The target is a STAS/SEC14 domain-containing protein from an unclassified Colwellia: MIQKFASHGQCQLTLDNNIIIIDAEGPWNVEFFKQMHANLQQVVLENFININYGIIVILKGETLATQEGLDYHLYKVKHGTAKAIAINMIHSSFALTTQLEFEAVYKKAGIKNKFFSDTPTAKQWLEKELVSL

The starting binder is a nanobody of 119 residues: EVQLVESGGGLVQPGGSLTLSCAASGFTSSNDIRAWYRQAPGKKRELVAGIERDGKAMYMDSVKGRFTISRDNAKNSVYLQMNSLRAEDTAVYYCAALVIYNGVYEPYWGQGTLVTVSS

Computed backbone of the complex, before any changes:
Amino acid sequence: MIQKFASHGQCQLTLDNNIIIIDAEGPWNVEFFKQMHANLQQVVLENFININYGIIVILKGETLATQEGLDYHLYKVKHGTAKAIAINMIHSSFALTTQLEFEAVYKKAGIKNKFFSDTPTAKQWLEKELVSL
Amino acid sequence: EVQLVESGGGLVQPGGSLTLSCAASGFTSSNDIRAWYRQAPGKKRELVAGIERDGKAMYMDSVKGRFTISRDNAKNSVYLQMNSLRAEDTAVYYCAALVIYNGVYEPYWGQGTLVTVSS
Repeated sequence: MIQKFASHGQCQLTLDNNIIIIDAEGPWNVEFFKQMHANLQQVVLENFININYGIIVILKGETLATQEGLDYHLYKVKHGTAKAIAINMIHSSFALTTQLEFEAVYKKAGIKNKFFSDTPTAKQWLEKELVSL
Repeated sequence: EVQLVESGGGLVQPGGSLTLSCAASGFTSSNDIRAWYRQAPGKKRELVAGIERDGKAMYMDSVKGRFTISRDNAKNSVYLQMNSLRAEDTAVYYCAALVIYNGVYEPYWGQGTLVTVSS
């Protein structure tokens, strides 16, 4: 099989109770977001059907996305079921641009979001959001 | 209140030079990122250059070798030296800061300064 547009970027998903932790190293194209959202959907279907959950994304490296990638990401997040998303940018080389672009995506999608410099603070915020219905 | 005030914009001929300045007040974080963005008519705002508190700079490819970002932490100021200007550099230039308060990133933006490159 010949792959004409390879995925750019890497991610790993782990669980911490009702929080899905996504480690993602940029930069990202649309093929990356397709793979990441497919993996996320599987985790949600296996663990969180009709259960409130939050997401922490830990961004590393050149945390920039193509416009096509951001548009696809918006579409998937808008139709997703996460209660809130926390973004840890401490390892990002492009934190200001990343926040500008991804905050716009999350606001358009209608998901509560906030940007952090450490995972413990992000987790504390998400736990608070998860108890409010 | 945090304020970012840009200055130094104006009209310049192609091949010319300008220096933009951004004075900041109202924050004293020891860990902030400063940047210049620009927005041309009908386009989205785009990064031009960024600089960390320690002086580590980065540039978008379209301006590498022509623009230089620098900062003076004692004056809480950031500068953009723009050389070899081209018509496509025409835009409103925005100063930005990304500051960390208690583990949360807070972005701040200036009002912008117009740079016009035209013969």

The site centres on target F94 and the helical residues from A95 to E101, together with the strand K114 to F116 and the loop residue S117. The nanobody meets the helical part with its framework and CDR3, and lays CDR3 along the strand. Numbering is sequential along each chain and follows no antibody scheme. Every structure and every shift in binding here is computed, not measured.

Q: How would binding shift if the binder took on A57L?

A: It would probably strengthen, and this design becomes the running best. Neither alanine nor leucine at this CDR2 position keeps a steady contact with the target, and elsewhere binder A96 stops touching target L96. The contacts do not explain the gain.

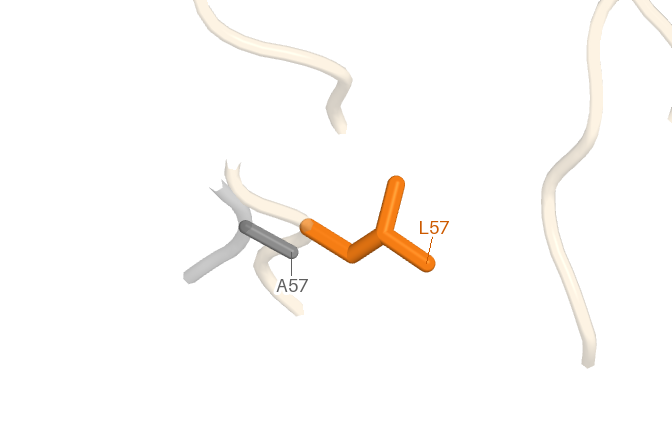
A57L, with the old side chain in gray and the new in orange; target residues, blue in close-ups, are too distant to appear here. Throughout, dashed lines are the polar contacts of just the one model drawn; the text counts only contacts that most of the models share.

Q: Is I100N likely to hurt the interaction?

A: No, it probably stays about the same, so the running best keeps I100. This CDR3 isoleucine rests against target S117, whereas asparagine forms a hydrogen bond with it. Binder R53 also gains a hydrogen bond to the backbone of target S92. The small, polar serine seems to accept either kind of neighbour.

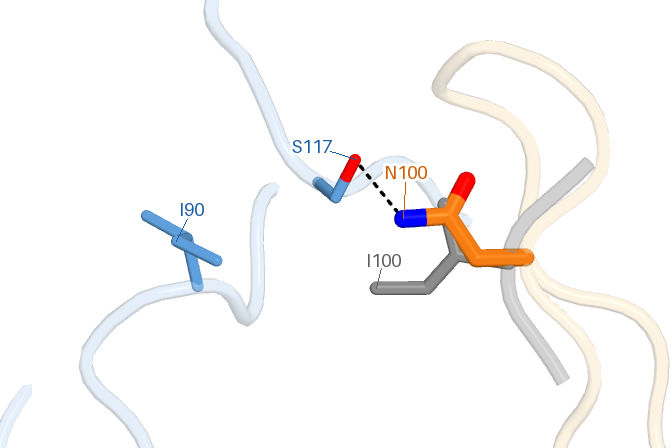
I100N with target I90 and S117.

Q: Does L98F reduce binding?

A: Yes, predicted binding falls sharply, and leucine stays. In CDR3, L98 lies against target A95 and L96, while phenylalanine contacts L96 and Q99. Binder Y37 loses both its packing against target L96 and its hydrogen bonds to target T97. Binder A35 and E52 gain contact with target L96, and binder R53 bonds to the backbone of target I90. The bulky ring may shift the binder on the helix, costing more than these new contacts return.

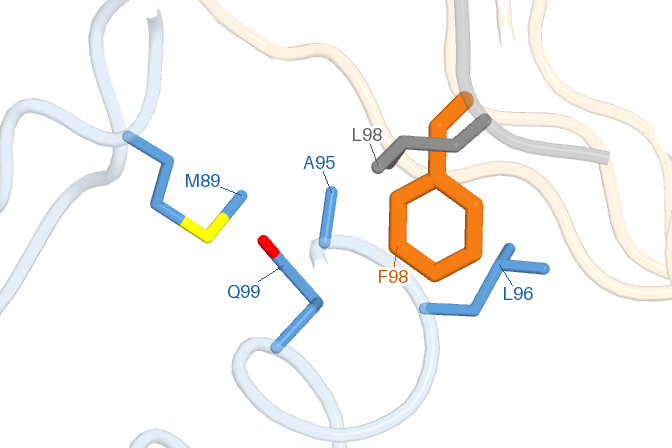
L98F with target M89, A95, L96 and Q99.

Q: Should I prioritize Y105T when choosing binders to make?

A: No, binding is expected to fall, and the replacement is dropped. This CDR3 tyrosine spreads across target M89, F115, F116 and S117. Threonine keeps the backbone hydrogen bond to F115 and adds hydrogen bonds to target Q99, but no longer packs against M89 or F115. The salt bridge from binder K44 to target E101 also goes, as does the contact of binder P107 with Q99. New polar bonds apparently cannot replace the ring's hydrophobic coverage.

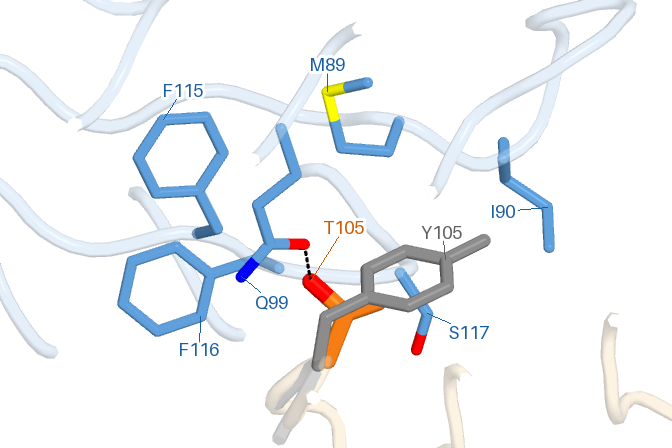
Y105T with target M89, I90, Q99 and F115 to S117.

Q: What would G103W do to binding?

A: It would probably change little, so glycine remains. Both residues use their backbone to hydrogen-bond with target S117, and tryptophan also leans on target D118 and T121. The backbone seems to be what counts at this CDR3 position, since the added surface brings no clear benefit.

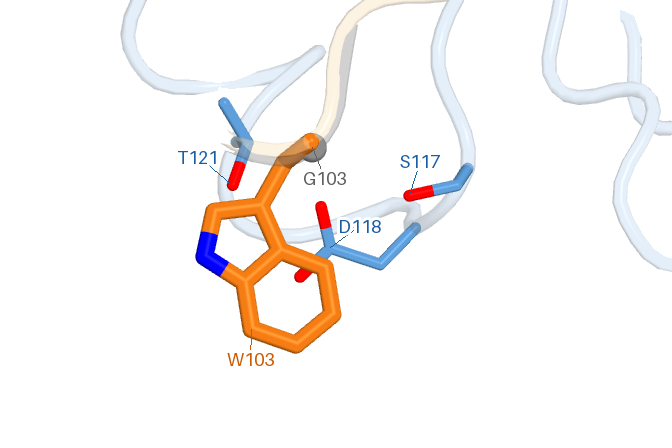
G103W with target S117, D118 and T121.

Q: Could you tell me whether I33W is likely to hurt the interaction?

A: Yes, it likely does, and it is not kept. In CDR1, isoleucine only grazes target A95, while tryptophan packs against it. That extra contact does not account for the loss, though a large ring may be awkward to fit beside the helix.

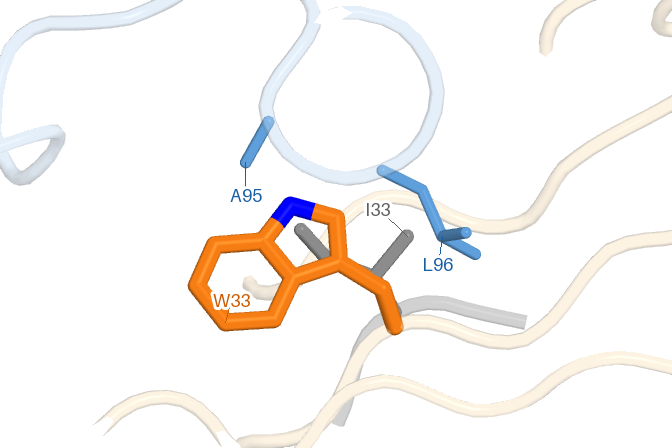
I33W with target A95 and L96.

Q: Does V104Y weaken binding?

A: Yes, modelled binding is weaker, so valine stays. Both side chains sit against target K114 and F116, leaving no obvious cause in the contacts. One possibility is that valine, with its branch close to the backbone, better supports an extended CDR3 beside the target strand.

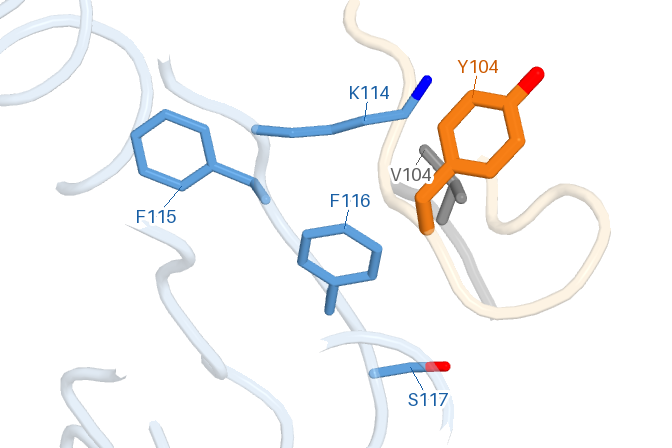
V104Y with target K114 to S117.

Q: Does G103P deserve priority?

A: No, predicted binding drops steeply, and glycine is retained. Its backbone hydrogen-bonds to target S117, but the proline variant cannot be placed reliably on the target, so its contacts are unknown. Proline lacks a backbone NH and restricts the chain's shape, which could explain why it is costly where tryptophan is tolerated.

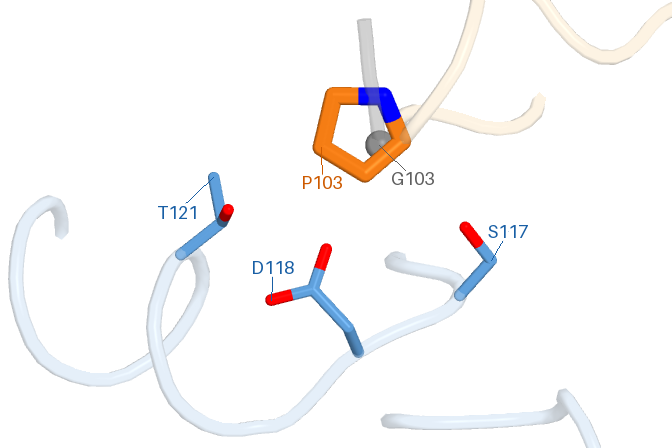
G103P with target S117, D118 and T121.

Q: How would binding respond to L98I?

A: It would likely weaken a great deal, so the running best is unchanged. Isoleucine keeps leucine's contacts with target A95 and L96 and adds Q99, while binder I100 loses touch with target S117. Both replacements at position 98 reach Q99 and lose contacts elsewhere, suggesting that leucine's exact shape matters beyond its hydrophobicity.

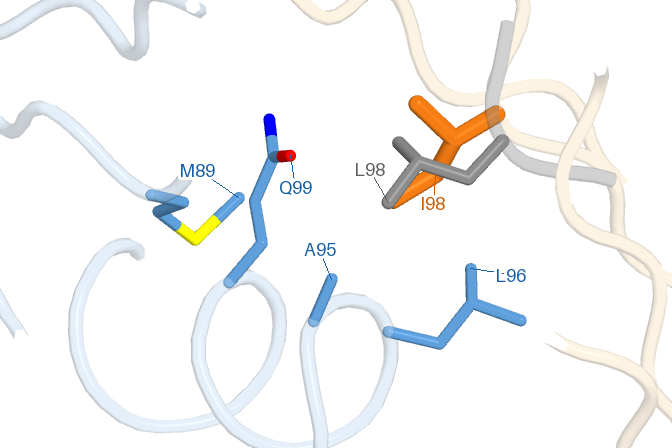
L98I with target M89, A95, L96 and Q99.

Q: Is M58K likely to harm the interaction?

A: No, it is predicted to help, and it joins A57L in the running best. Methionine at this CDR2 position lies against target F94. Lysine preserves that contact and adds a hydrogen bond to the backbone of target S93. Its long carbon chain plausibly suits the aromatic ring while its amino tip reaches a carbonyl in the target loop.

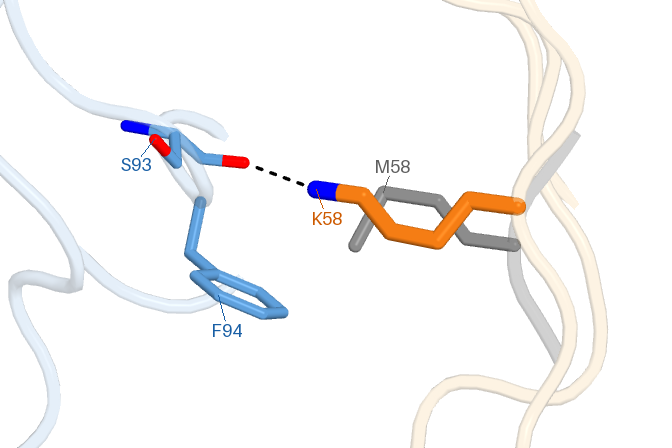
M58K with target S93 and F94.

Q: Does I33D reduce binding?

A: Yes, it lowers predicted binding, and isoleucine stays. Isoleucine brushes target A95, and aspartate makes similarly faint contact with A95 and L96. Binder K58 loses its hydrogen bond to target S93, and binder R45 its contact with target L100. A charge may be unwelcome near these nonpolar residues. Taken with the tryptophan round, this suggests a preference for a medium-sized hydrophobic side chain.

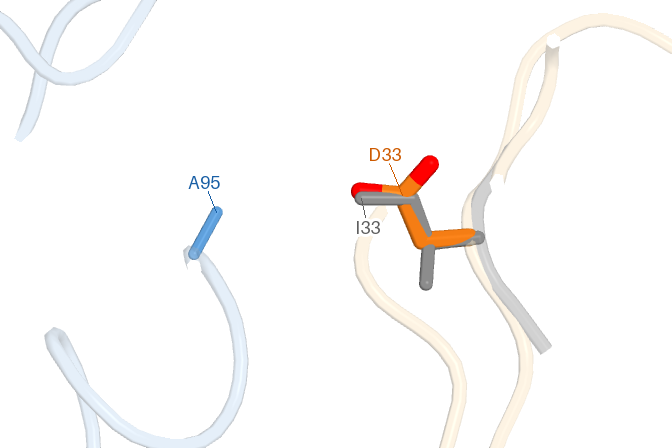
I33D with target A95.

Q: Should I put K56R high among the binders to make?

A: There is no particular reason to, as computed binding is about level, and lysine stays. Neither residue at this CDR2 position engages the target steadily, and the positive charge is conserved.

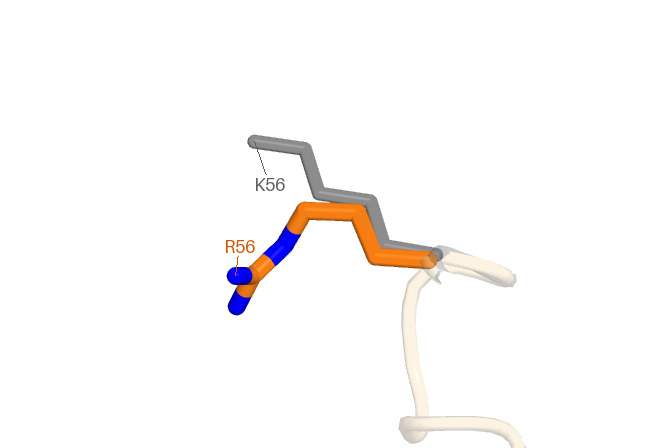
K56R, with no target residue near enough to draw.

Q: How would binding shift with S30P?

A: It would probably hold steady, and the replacement is not carried forward. Neither serine nor proline here in CDR1 makes a lasting target contact. Unlike position 103, this one has no backbone bonds to the target for proline to disturb.

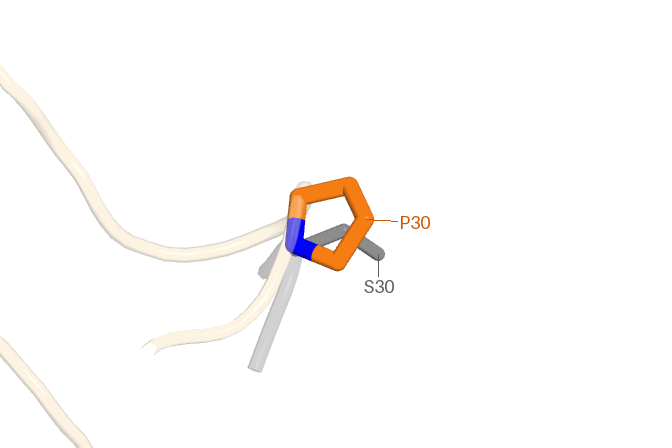
S30P, with no target residue close enough to show.

Q: With K58 now in the binder, is Y105T likely to hurt the interaction?

A: Yes, the predicted loss is large, and tyrosine stays. Threonine again bonds to target Q99 and the F115 backbone, but of tyrosine's packing partners it keeps only S117. Binder K58 trades its hydrogen bond to target S93 for simple packing, and binder R45 and P107 lose target L100 and Q99, respectively. Contacts gained by binder L47 with target F94 and binder R53 with target I90 apparently do not compensate. Both rounds point to the value of the ring.

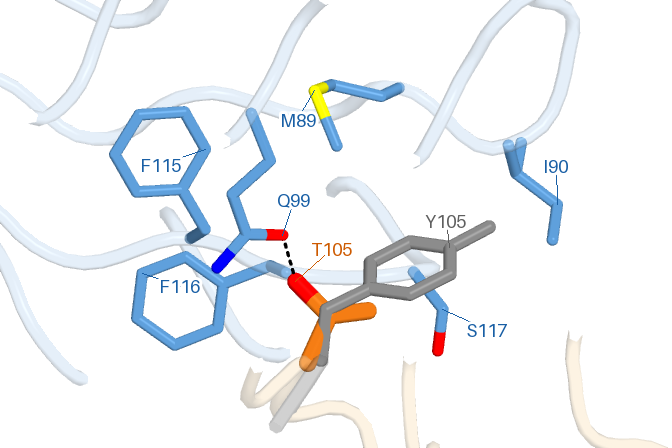
Y105T with target M89, I90, Q99, F115, F116 and S117.

Q: Does N102D reduce binding?

A: No, binding is expected to hold, and the running best keeps asparagine. Either residue at this CDR3 position only skims target T121, so the added charge probably has little to act on.

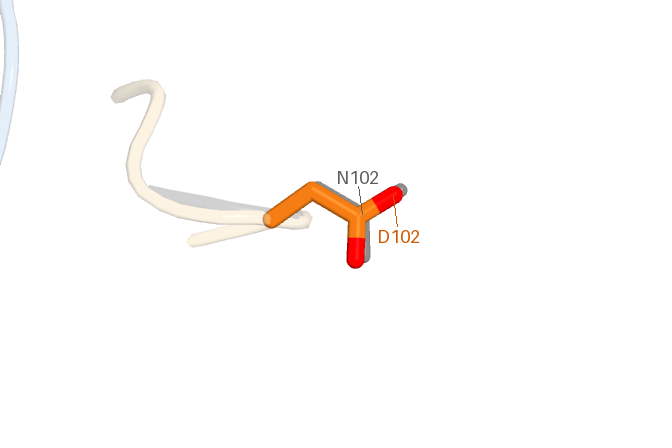
N102D, with no target residue within drawing range.

The best design overall carries A57L and M58K. It is predicted to bind far better than the start, and its interface is modelled with confidence: EVQLVESGGGLVQPGGSLTLSCAASGFTSSNDIRAWYRQAPGKKRELVAGIERDGKLKYMDSVKGRFTISRDNAKNSVYLQMNSLRAEDTAVYYCAALVIYNGVYEPYWGQGTLVTVSS

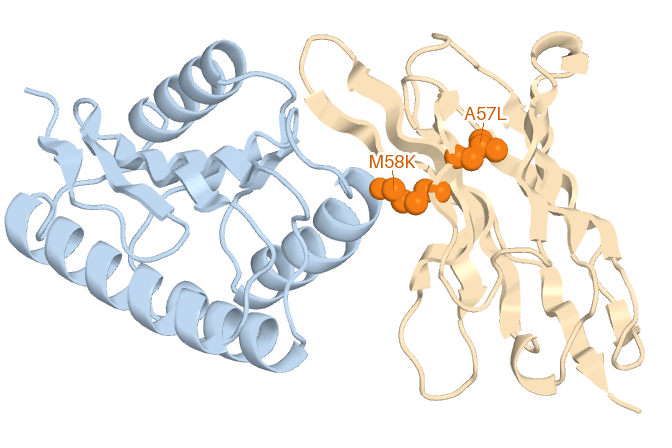
The final complex, with the target in pale blue, the binder in pale orange and the side chains from A57L and M58K as orange spheres.

The predictions favor a binder that covers the target's helical patch with well-fitted hydrophobic side chains. Binder L98 sits on target A95 and L96, supported by framework Y37 on target L96 and T97, W109 on target L96 and L100, and R45 on target L100. Binder K44 adds polar links to target Q67 and E101, though none of these framework residues is tested by replacement.

Along the target strand, the predictions favor the binder's aromatic Y105, compact V104 and a backbone at 103 that can hydrogen-bond to target S117. In CDR2 they favor lysine at 58, reaching target S93 and F94, and leucine at 57, for reasons that remain unclear. They argue against reshaping binder L98, shrinking Y105 to threonine, enlarging V104 to tyrosine, placing proline at 103, or putting a bulky ring or negative charge at 33. Extra contact alone does not reliably improve predicted binding.